User: The target is an ABM domain-containing protein from Rhodobacterales. Its site is mostly helical, with a short stretch of strand, and the binder is a 72-residue helical miniprotein.

Target: MTRHIQWLLEMNVRDDDIEAVEQLVDEMVEATRANEPGALIYEYYLSEDRRRCSVVERYADSAAVMEHLKNFEEHFAERFFALFEPSVFRVYGPANEDVRNALGSLGATFDIGVGGFIR

Starting binder: SEDLVRIAIFFAYMALLFYFEYGMDEQAKEGLKNLLKYIPEEYREEALRLFDEGNFDELFELIKKLYKKIKQ

The predicted pose of the binder on its target:
């Protein structure tokens, strides 16, 4: 049984500036890889028409989530919301109250685990 | 801690921005209310009062002011 917190976030791309999207994603991925050992999965995907971007994230626990949210706000949040409009936000795993309050305030749903494993 | 205060202000600000465009379900409202408990102490009672009164326009102006301060 794992403490991992995982989510899917889908976003509409606001203005078709795909170079700006790719540049921001490259910066966020590198910063997260370099600075956040608790970020276990951090992957961005563009739809084929480039109008939708999805991110799949997995964190070791709620403390790792909060560290990511701090870094995100400090370095990327303004550029992120200038380029993306969130639309679907689904959180899986045993998020603590701090995580639930933060992500829930933006419309995230929180689903209960019923089984599974990770190797 | 100062990191938790900063995160709370940021997410409260974003939640209120989304509220004006998309509305807010009960889970989002509860998240926002709980975040207000972490903003700087001198603003907390006013923010919670505005929330309880449903005065989200004035709540947004208060939270926006706090957010501008942490971005300076």
């Amino acid at each position: 049984m794992t403490r991992h917190i995982q989510w899917l976030l889908e976003m509409n791309v606001r203005d078709d500036d795909i170079e700006a999207v790719e540049q921001l994603v490259d910066e966020m991925v590198e910063a997260t890889r370099a600075n956040e050992p608790g970020a276990l999965i951090y992957e961005y995907y563009l739809s084929e028409d480039r109008r939708r971007c999805s991110v799949v994230e997995r964190y070791a626990d709620s403390a790792a989530v909060m560290e990511h949210l701090k870094n995100f706000e400090e370095h990327f949040a303004e550029r992120f919301f200038a380029l993306f409009e969130p639309s679907v936000f689904r959180v899986y795993g045993p998020a603590n109250e701090d995580v639930r309050n933060a992500l829930g305030s933006l419309g995230a749903t929180f689903d209960i685990g019923v089984g599974g494993f990770i190797r | 801690s100062e990191d938790l205060v900063r995160i709370a202000i940021f997410f409260a600000y974003m939640a209120l921005l989304f509220y004006f465009e998309y509305g807010m379900d009960e889970q989002a409202k509860e998240g926002l209310k709980n975040l207000l408990k972490y903003i700087p102490e001198e603003y907390r009672e006013e923010a919670l009062r505005l929330f309880d009164e449903g005065n989200f326009d004035e709540l947004f102006e208060l939270i926006k002011k706090l957010y501008k301060k942490i971005k300076q």

How do they meet?

Model: Every structure and outcome here is computed, and none comes from a binding measurement. Binder helix 1 lays I7, F10, F11, M14 and F18 across a hydrophobic surface including target M66, L69, F72, F81 and L106. Helix 2 meets target N101 and S105, and salt bridges reach target K70 and E73.

User: What does the first step, L4K+Y22R, do?

Model: Predicted binding is essentially unchanged, so the starting binder remains the working design. K4 forms a salt bridge with target D98, while loop residue 22 trades its hydrogen bond to target E85 for one to the P86 backbone.

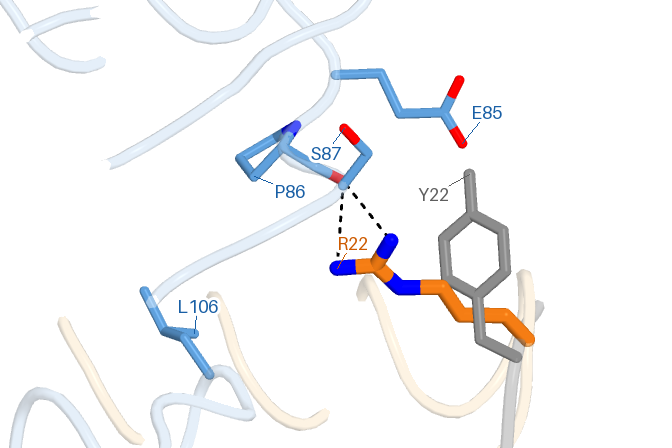
Y22R near target E85 and P86, with the old side chain gray, the new one orange and target residues blue. Each close-up shows one of several predicted models, with close polar atoms joined by dashes; only those that persist from model to model count as bonds in the text.

User: And F11V+F18W in helix 1?

Model: This pair is predicted to diminish binding. Valine keeps target A102 and L106 but loses L69 and L103, and tryptophan leaves target F81 and L106 for E85. Both changes uncover hydrophobic surface, a plausible cost.

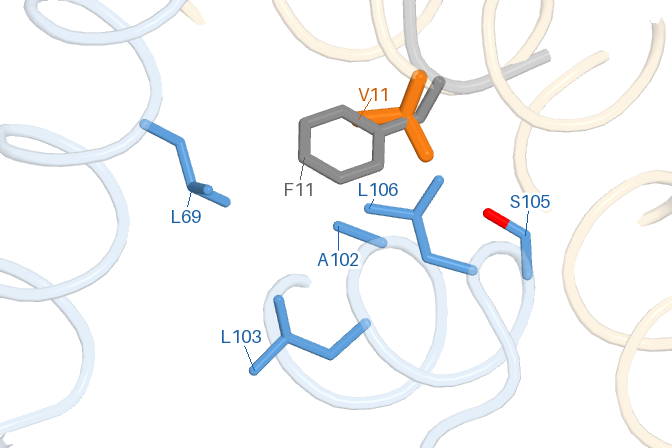
F11V with target L69, A102, L103 and L106.

User: What about D3W+L35S?

Model: Binding is predicted to diminish sharply, and the binder cannot be placed reliably. The substitutions remove D3's salt bridge to target K70 and the leucine lying against target N101 and A102; either loss could matter.

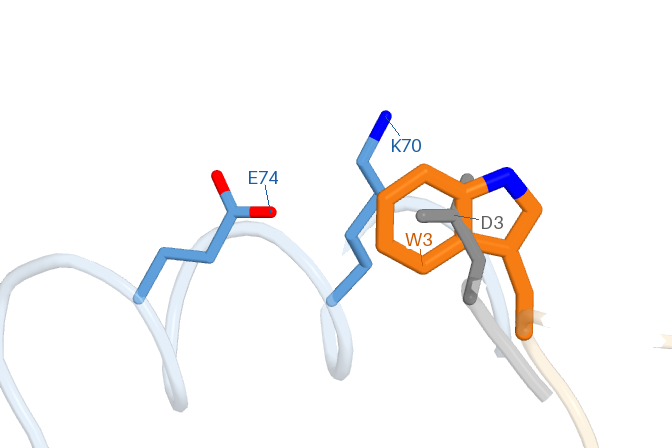
D3W with target K70 and E74.

User: How does M14I+G31S fare?

Model: It is predicted to boost binding greatly and becomes the working design. I14 keeps methionine's contact with target F81 and adds L106. In helix 2, where glycine only grazes the target, serine nestles against N101, G104 and S105. Both may fill spare room, though their contributions cannot be separated.

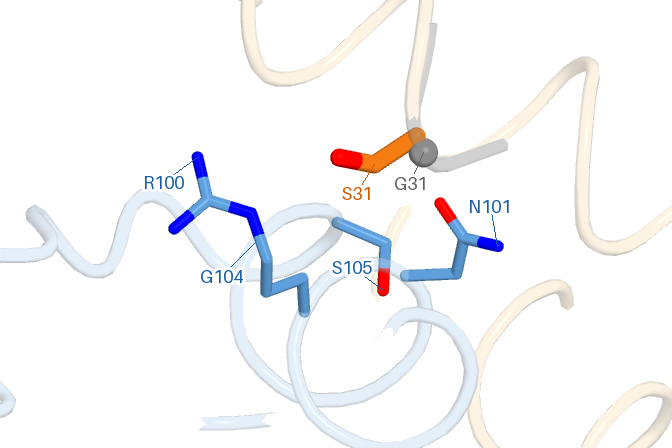
G31S with target N101, G104 and S105.

User: What happens with L4E+F10M+A28L?

Model: Predicted binding diminishes steeply, with no dependable placement. In the working design, L4 touches target D98, F10 meets target F72, E73 and A77, and A28 sits against target S105. Charge repulsion, a lost aromatic ring and crowding are the respective suspects.

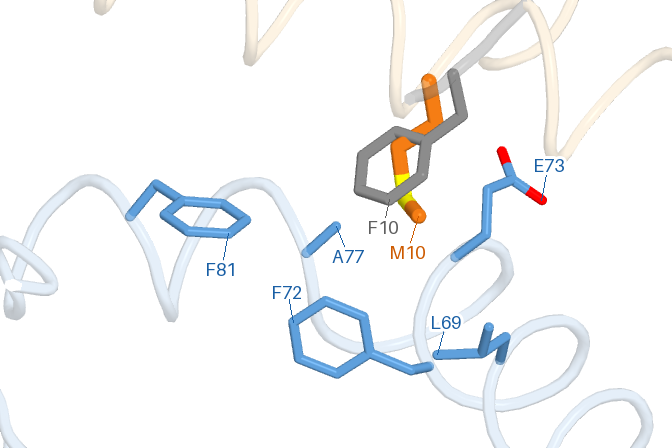
F10M with target F72, E73 and A77.

User: And L17K+Y22N?

Model: This step is predicted to diminish binding markedly. The shorter asparagine loses tyrosine's hydrogen bond to target E85, and the binder shifts. Position 17 has no lasting target contact either way, so lysine might act through the binder's own fold.

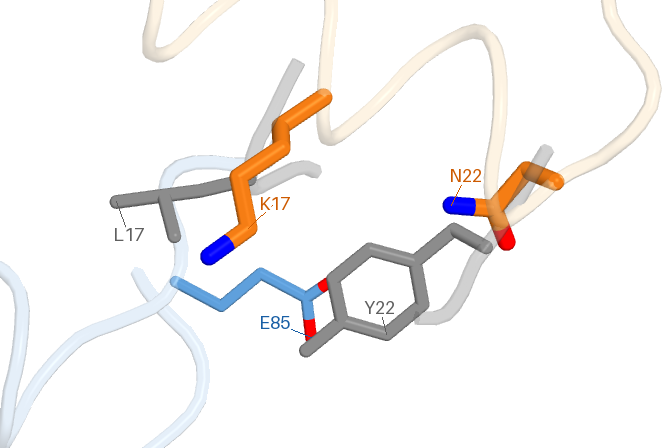
L17K+Y22N with target E85, the old binder laid onto the new pose.

User: What does L35H+Y67H do?

Model: It is predicted to diminish binding greatly, leaving the binder's position uncertain. Histidines replace a leucine touching target N101 and a helix 4 tyrosine hydrogen-bonded to target E73. Their new contacts cannot be read reliably.

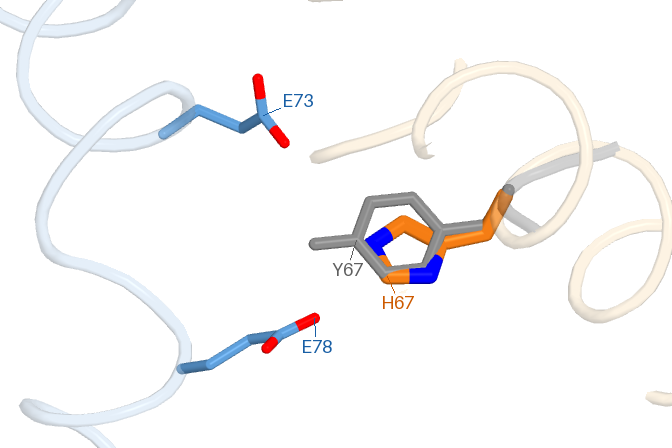
Y67H with target E73 and E78, the variant laid onto the earlier design's pose.

User: How about N34S+L35E in helix 2?

Model: The prediction is for strongly diminished binding. Serine still touches target N101 but loses asparagine's hydrogen bond. E35 gains one to the target A102 backbone, which may not repay the cost of putting a charge in leucine's place.

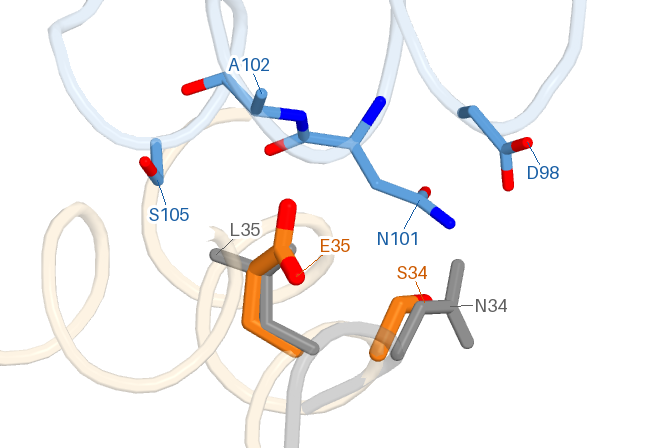
N34S+L35E with target N101 and A102.

User: And D3E+Y22H+L32Q?

Model: Together they are predicted to diminish binding. E3 retains the salt bridge to target K70, H22 retains the hydrogen bond to target E85, and position 32 still only brushes target S105. Binder A28 loses touch with that serine, but the contacts otherwise explain little.

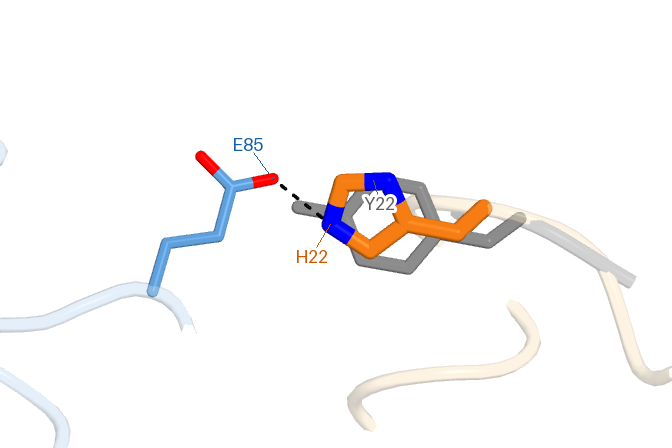
Y22H with target E85.

User: What comes of D3E+F11W?

Model: Binding is predicted to diminish severely. Tryptophan meets the same target residues as phenylalanine, L69, A102, L103 and L106, while E3 touches target K70 without the salt bridge. The larger ring may fit poorly, although this step does not isolate it.

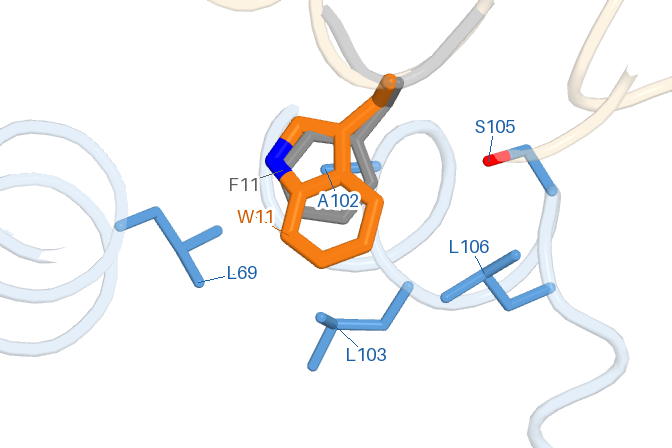
F11W with target L69, A102, L103 and L106.

User: What about Y22R+S31A+I70M?

Model: These are predicted to boost binding, and all three join the working design. R22 exchanges target E85 for a hydrogen bond to the P86 backbone. A31 keeps serine's contacts, perhaps sparing the cost of burying a hydroxyl. In helix 4, the longer M70 reaches target E73, where isoleucine makes no stable contact. No single substitution can take the credit.

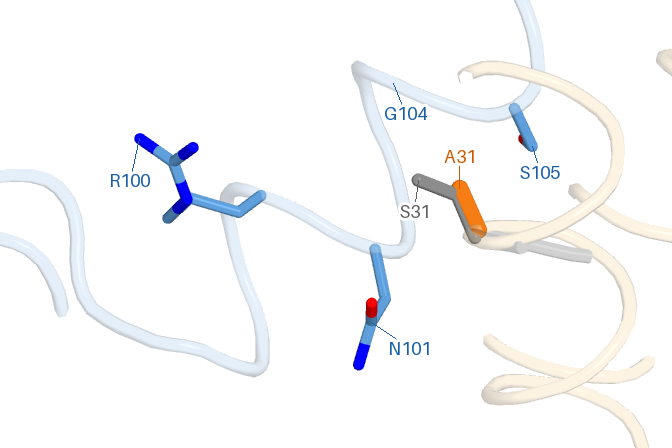
S31A with target N101, G104 and S105.

User: How does I7L+F20L+L50Y turn out?

Model: It is predicted to diminish binding substantially. Residue 7 keeps target K70 but swaps M66 for L69 and E73. The binder shifts, separating its F10 from target F72 and its F18 from target L106. Positions 20 and 50 lack consistent target contacts, so any effect from them is probably indirect.

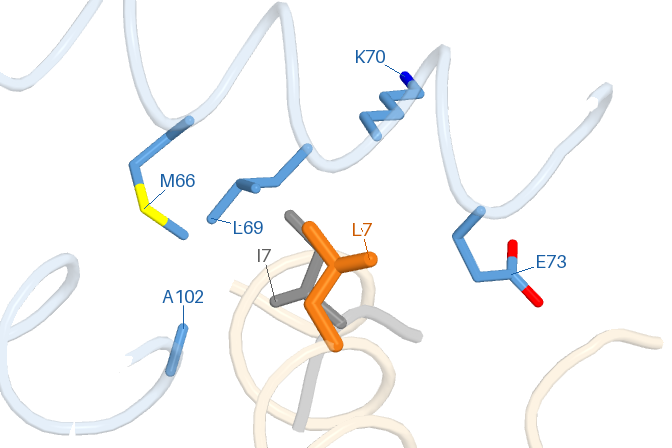
I7L with target M66, L69, K70 and E73.

User: And L4K+L59A?

Model: Predicted binding diminishes sharply. K4 adds a salt bridge to target D98, yet the binder moves and its F11 loses target L103. Since L4K is tolerated alongside Y22R in the first step, suspicion falls on L59A, which lies off the interface in helix 4 and might loosen the fold.

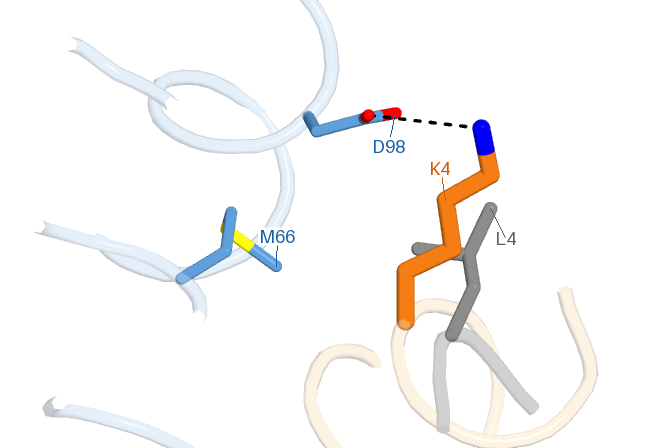
L4K with target M66 and D98.

User: What is the effect of F18S+L35T?

Model: The pair is predicted to diminish binding greatly. Serine gives up the ring's contacts with target F81, P86 and L106. Threonine replaces leucine's packing with a hydrogen bond to the target N101 backbone, apparently poor compensation for the nonpolar contact lost.

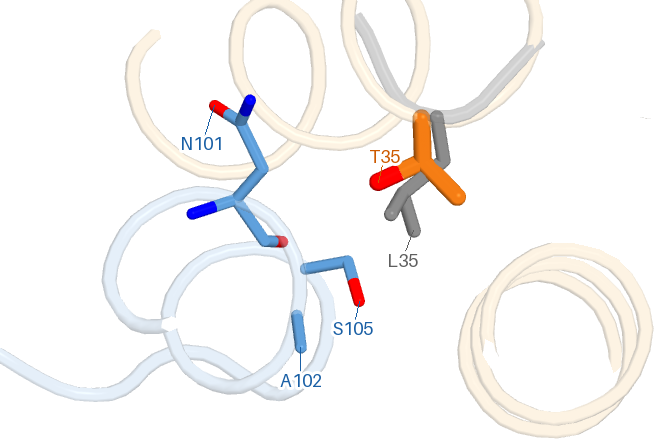
L35T with target N101 and A102.

User: How about F51H+K65M?

Model: Predicted binding holds about level, and neither substitution is kept. These positions, in helices 3 and 4, make no persistent contact with the target before or after.

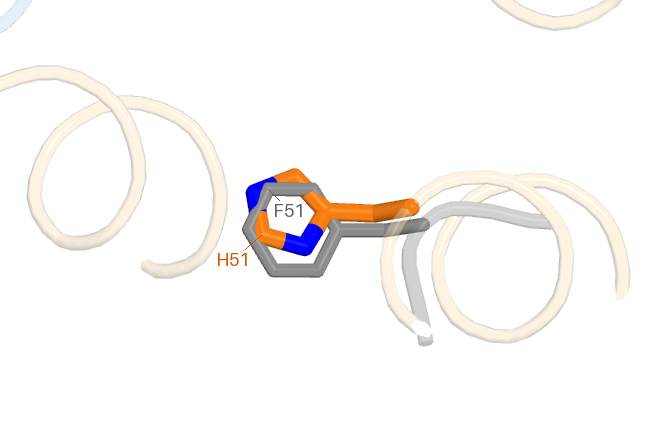
F51H, with no target residue near enough to draw.

User: And F10H+L32R?

Model: This step is predicted to diminish binding steeply. Histidine hydrogen-bonds to target E73 but abandons F72, A77 and F81, while R32 loses leucine's faint touch on target S105. The binder shifts too, suggesting that a nonpolar ring at 10 helps seat it.

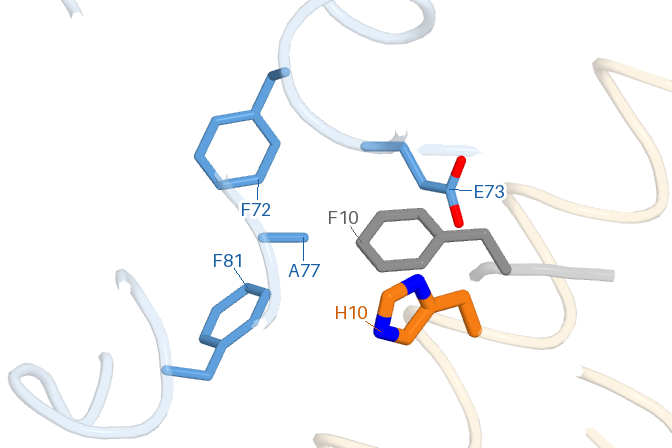
F10H with target F72, E73, A77 and F81.

User: What does A28N+K71G do?

Model: Binding is predicted to diminish. N28 trades alanine's contact with target S105 for a hydrogen bond to the G104 backbone. Glycine removes the salt bridge to target E73, which also loses binder M70, perhaps because glycine frays the end of helix 4.

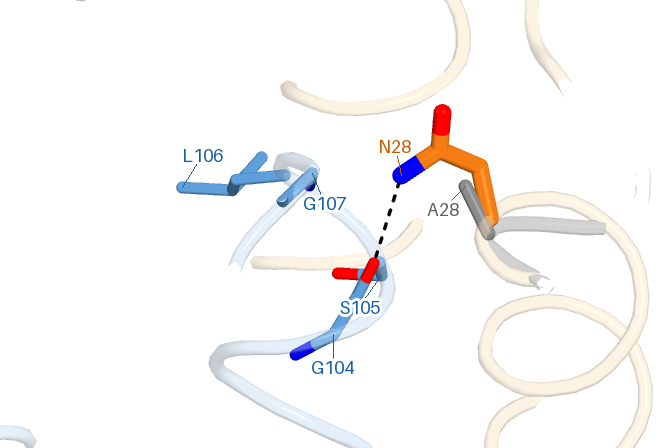
A28N with target G104 and S105.

User: What about D3W+Y67H+K71H?

Model: They are predicted to diminish binding strongly. W3 lies against target M66 and K70 but cannot form aspartate's salt bridge. H71 loses the bridge to target E73, and H67 loses tyrosine's glancing contacts with target E73 and E78. The added bulk seems not to replace those charge pairs.

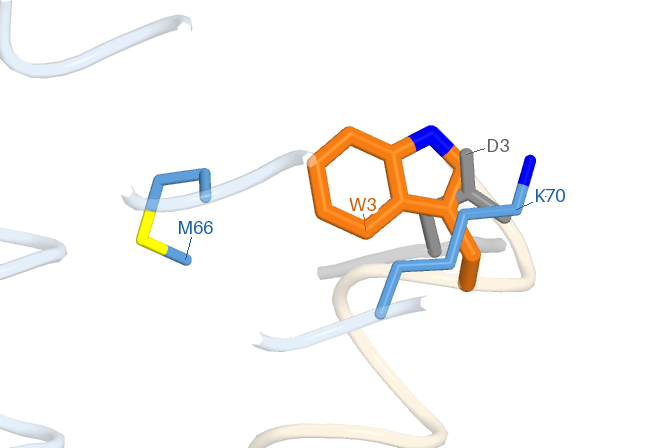
D3W with target M66 and K70.

User: Which design comes out best overall?

Model: The one carrying M14I+Y22R+G31A+I70M, a combination predicted to boost binding greatly over the start, with a confidently modelled interface.

Final binder: SEDLVRIAIFFAYIALLFYFERGMDEQAKEALKNLLKYIPEEYREEALRLFDEGNFDELFELIKKLYKKMKQ

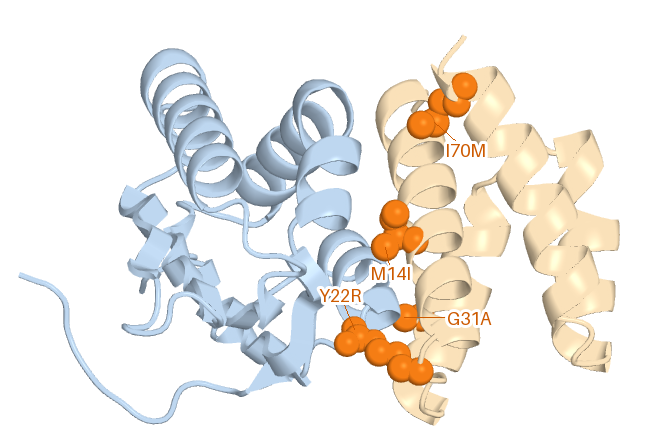
The final complex, target pale blue and binder pale orange, with side chains that differ from the start as orange spheres.

User: What does this target want from a binder?

Model: The predictions favor a hydrophobic face on binder helix 1, with phenylalanines at 10, 11 and 18 and isoleucines at 7 and 14, covering target M66, L69, F72, F81, L103 and L106. On helix 2 they favor small alanines at 28 and 31 against target S105, with N34 hydrogen-bonding to target N101 and L35 alongside. Around the edge, binder D3 pairs with target K70, binder M70 and K71 meet target E73, and binder R22 reaches the target P86 backbone.

They argue against resizing the central rings, making positions 10, 18 or 35 polar, and removing the salt bridges at 3 and 71. Hydrophobic binder residues off the interface, such as L17 and L59, also deserve caution. Because every step combines substitutions, these preferences for individual positions remain inferences.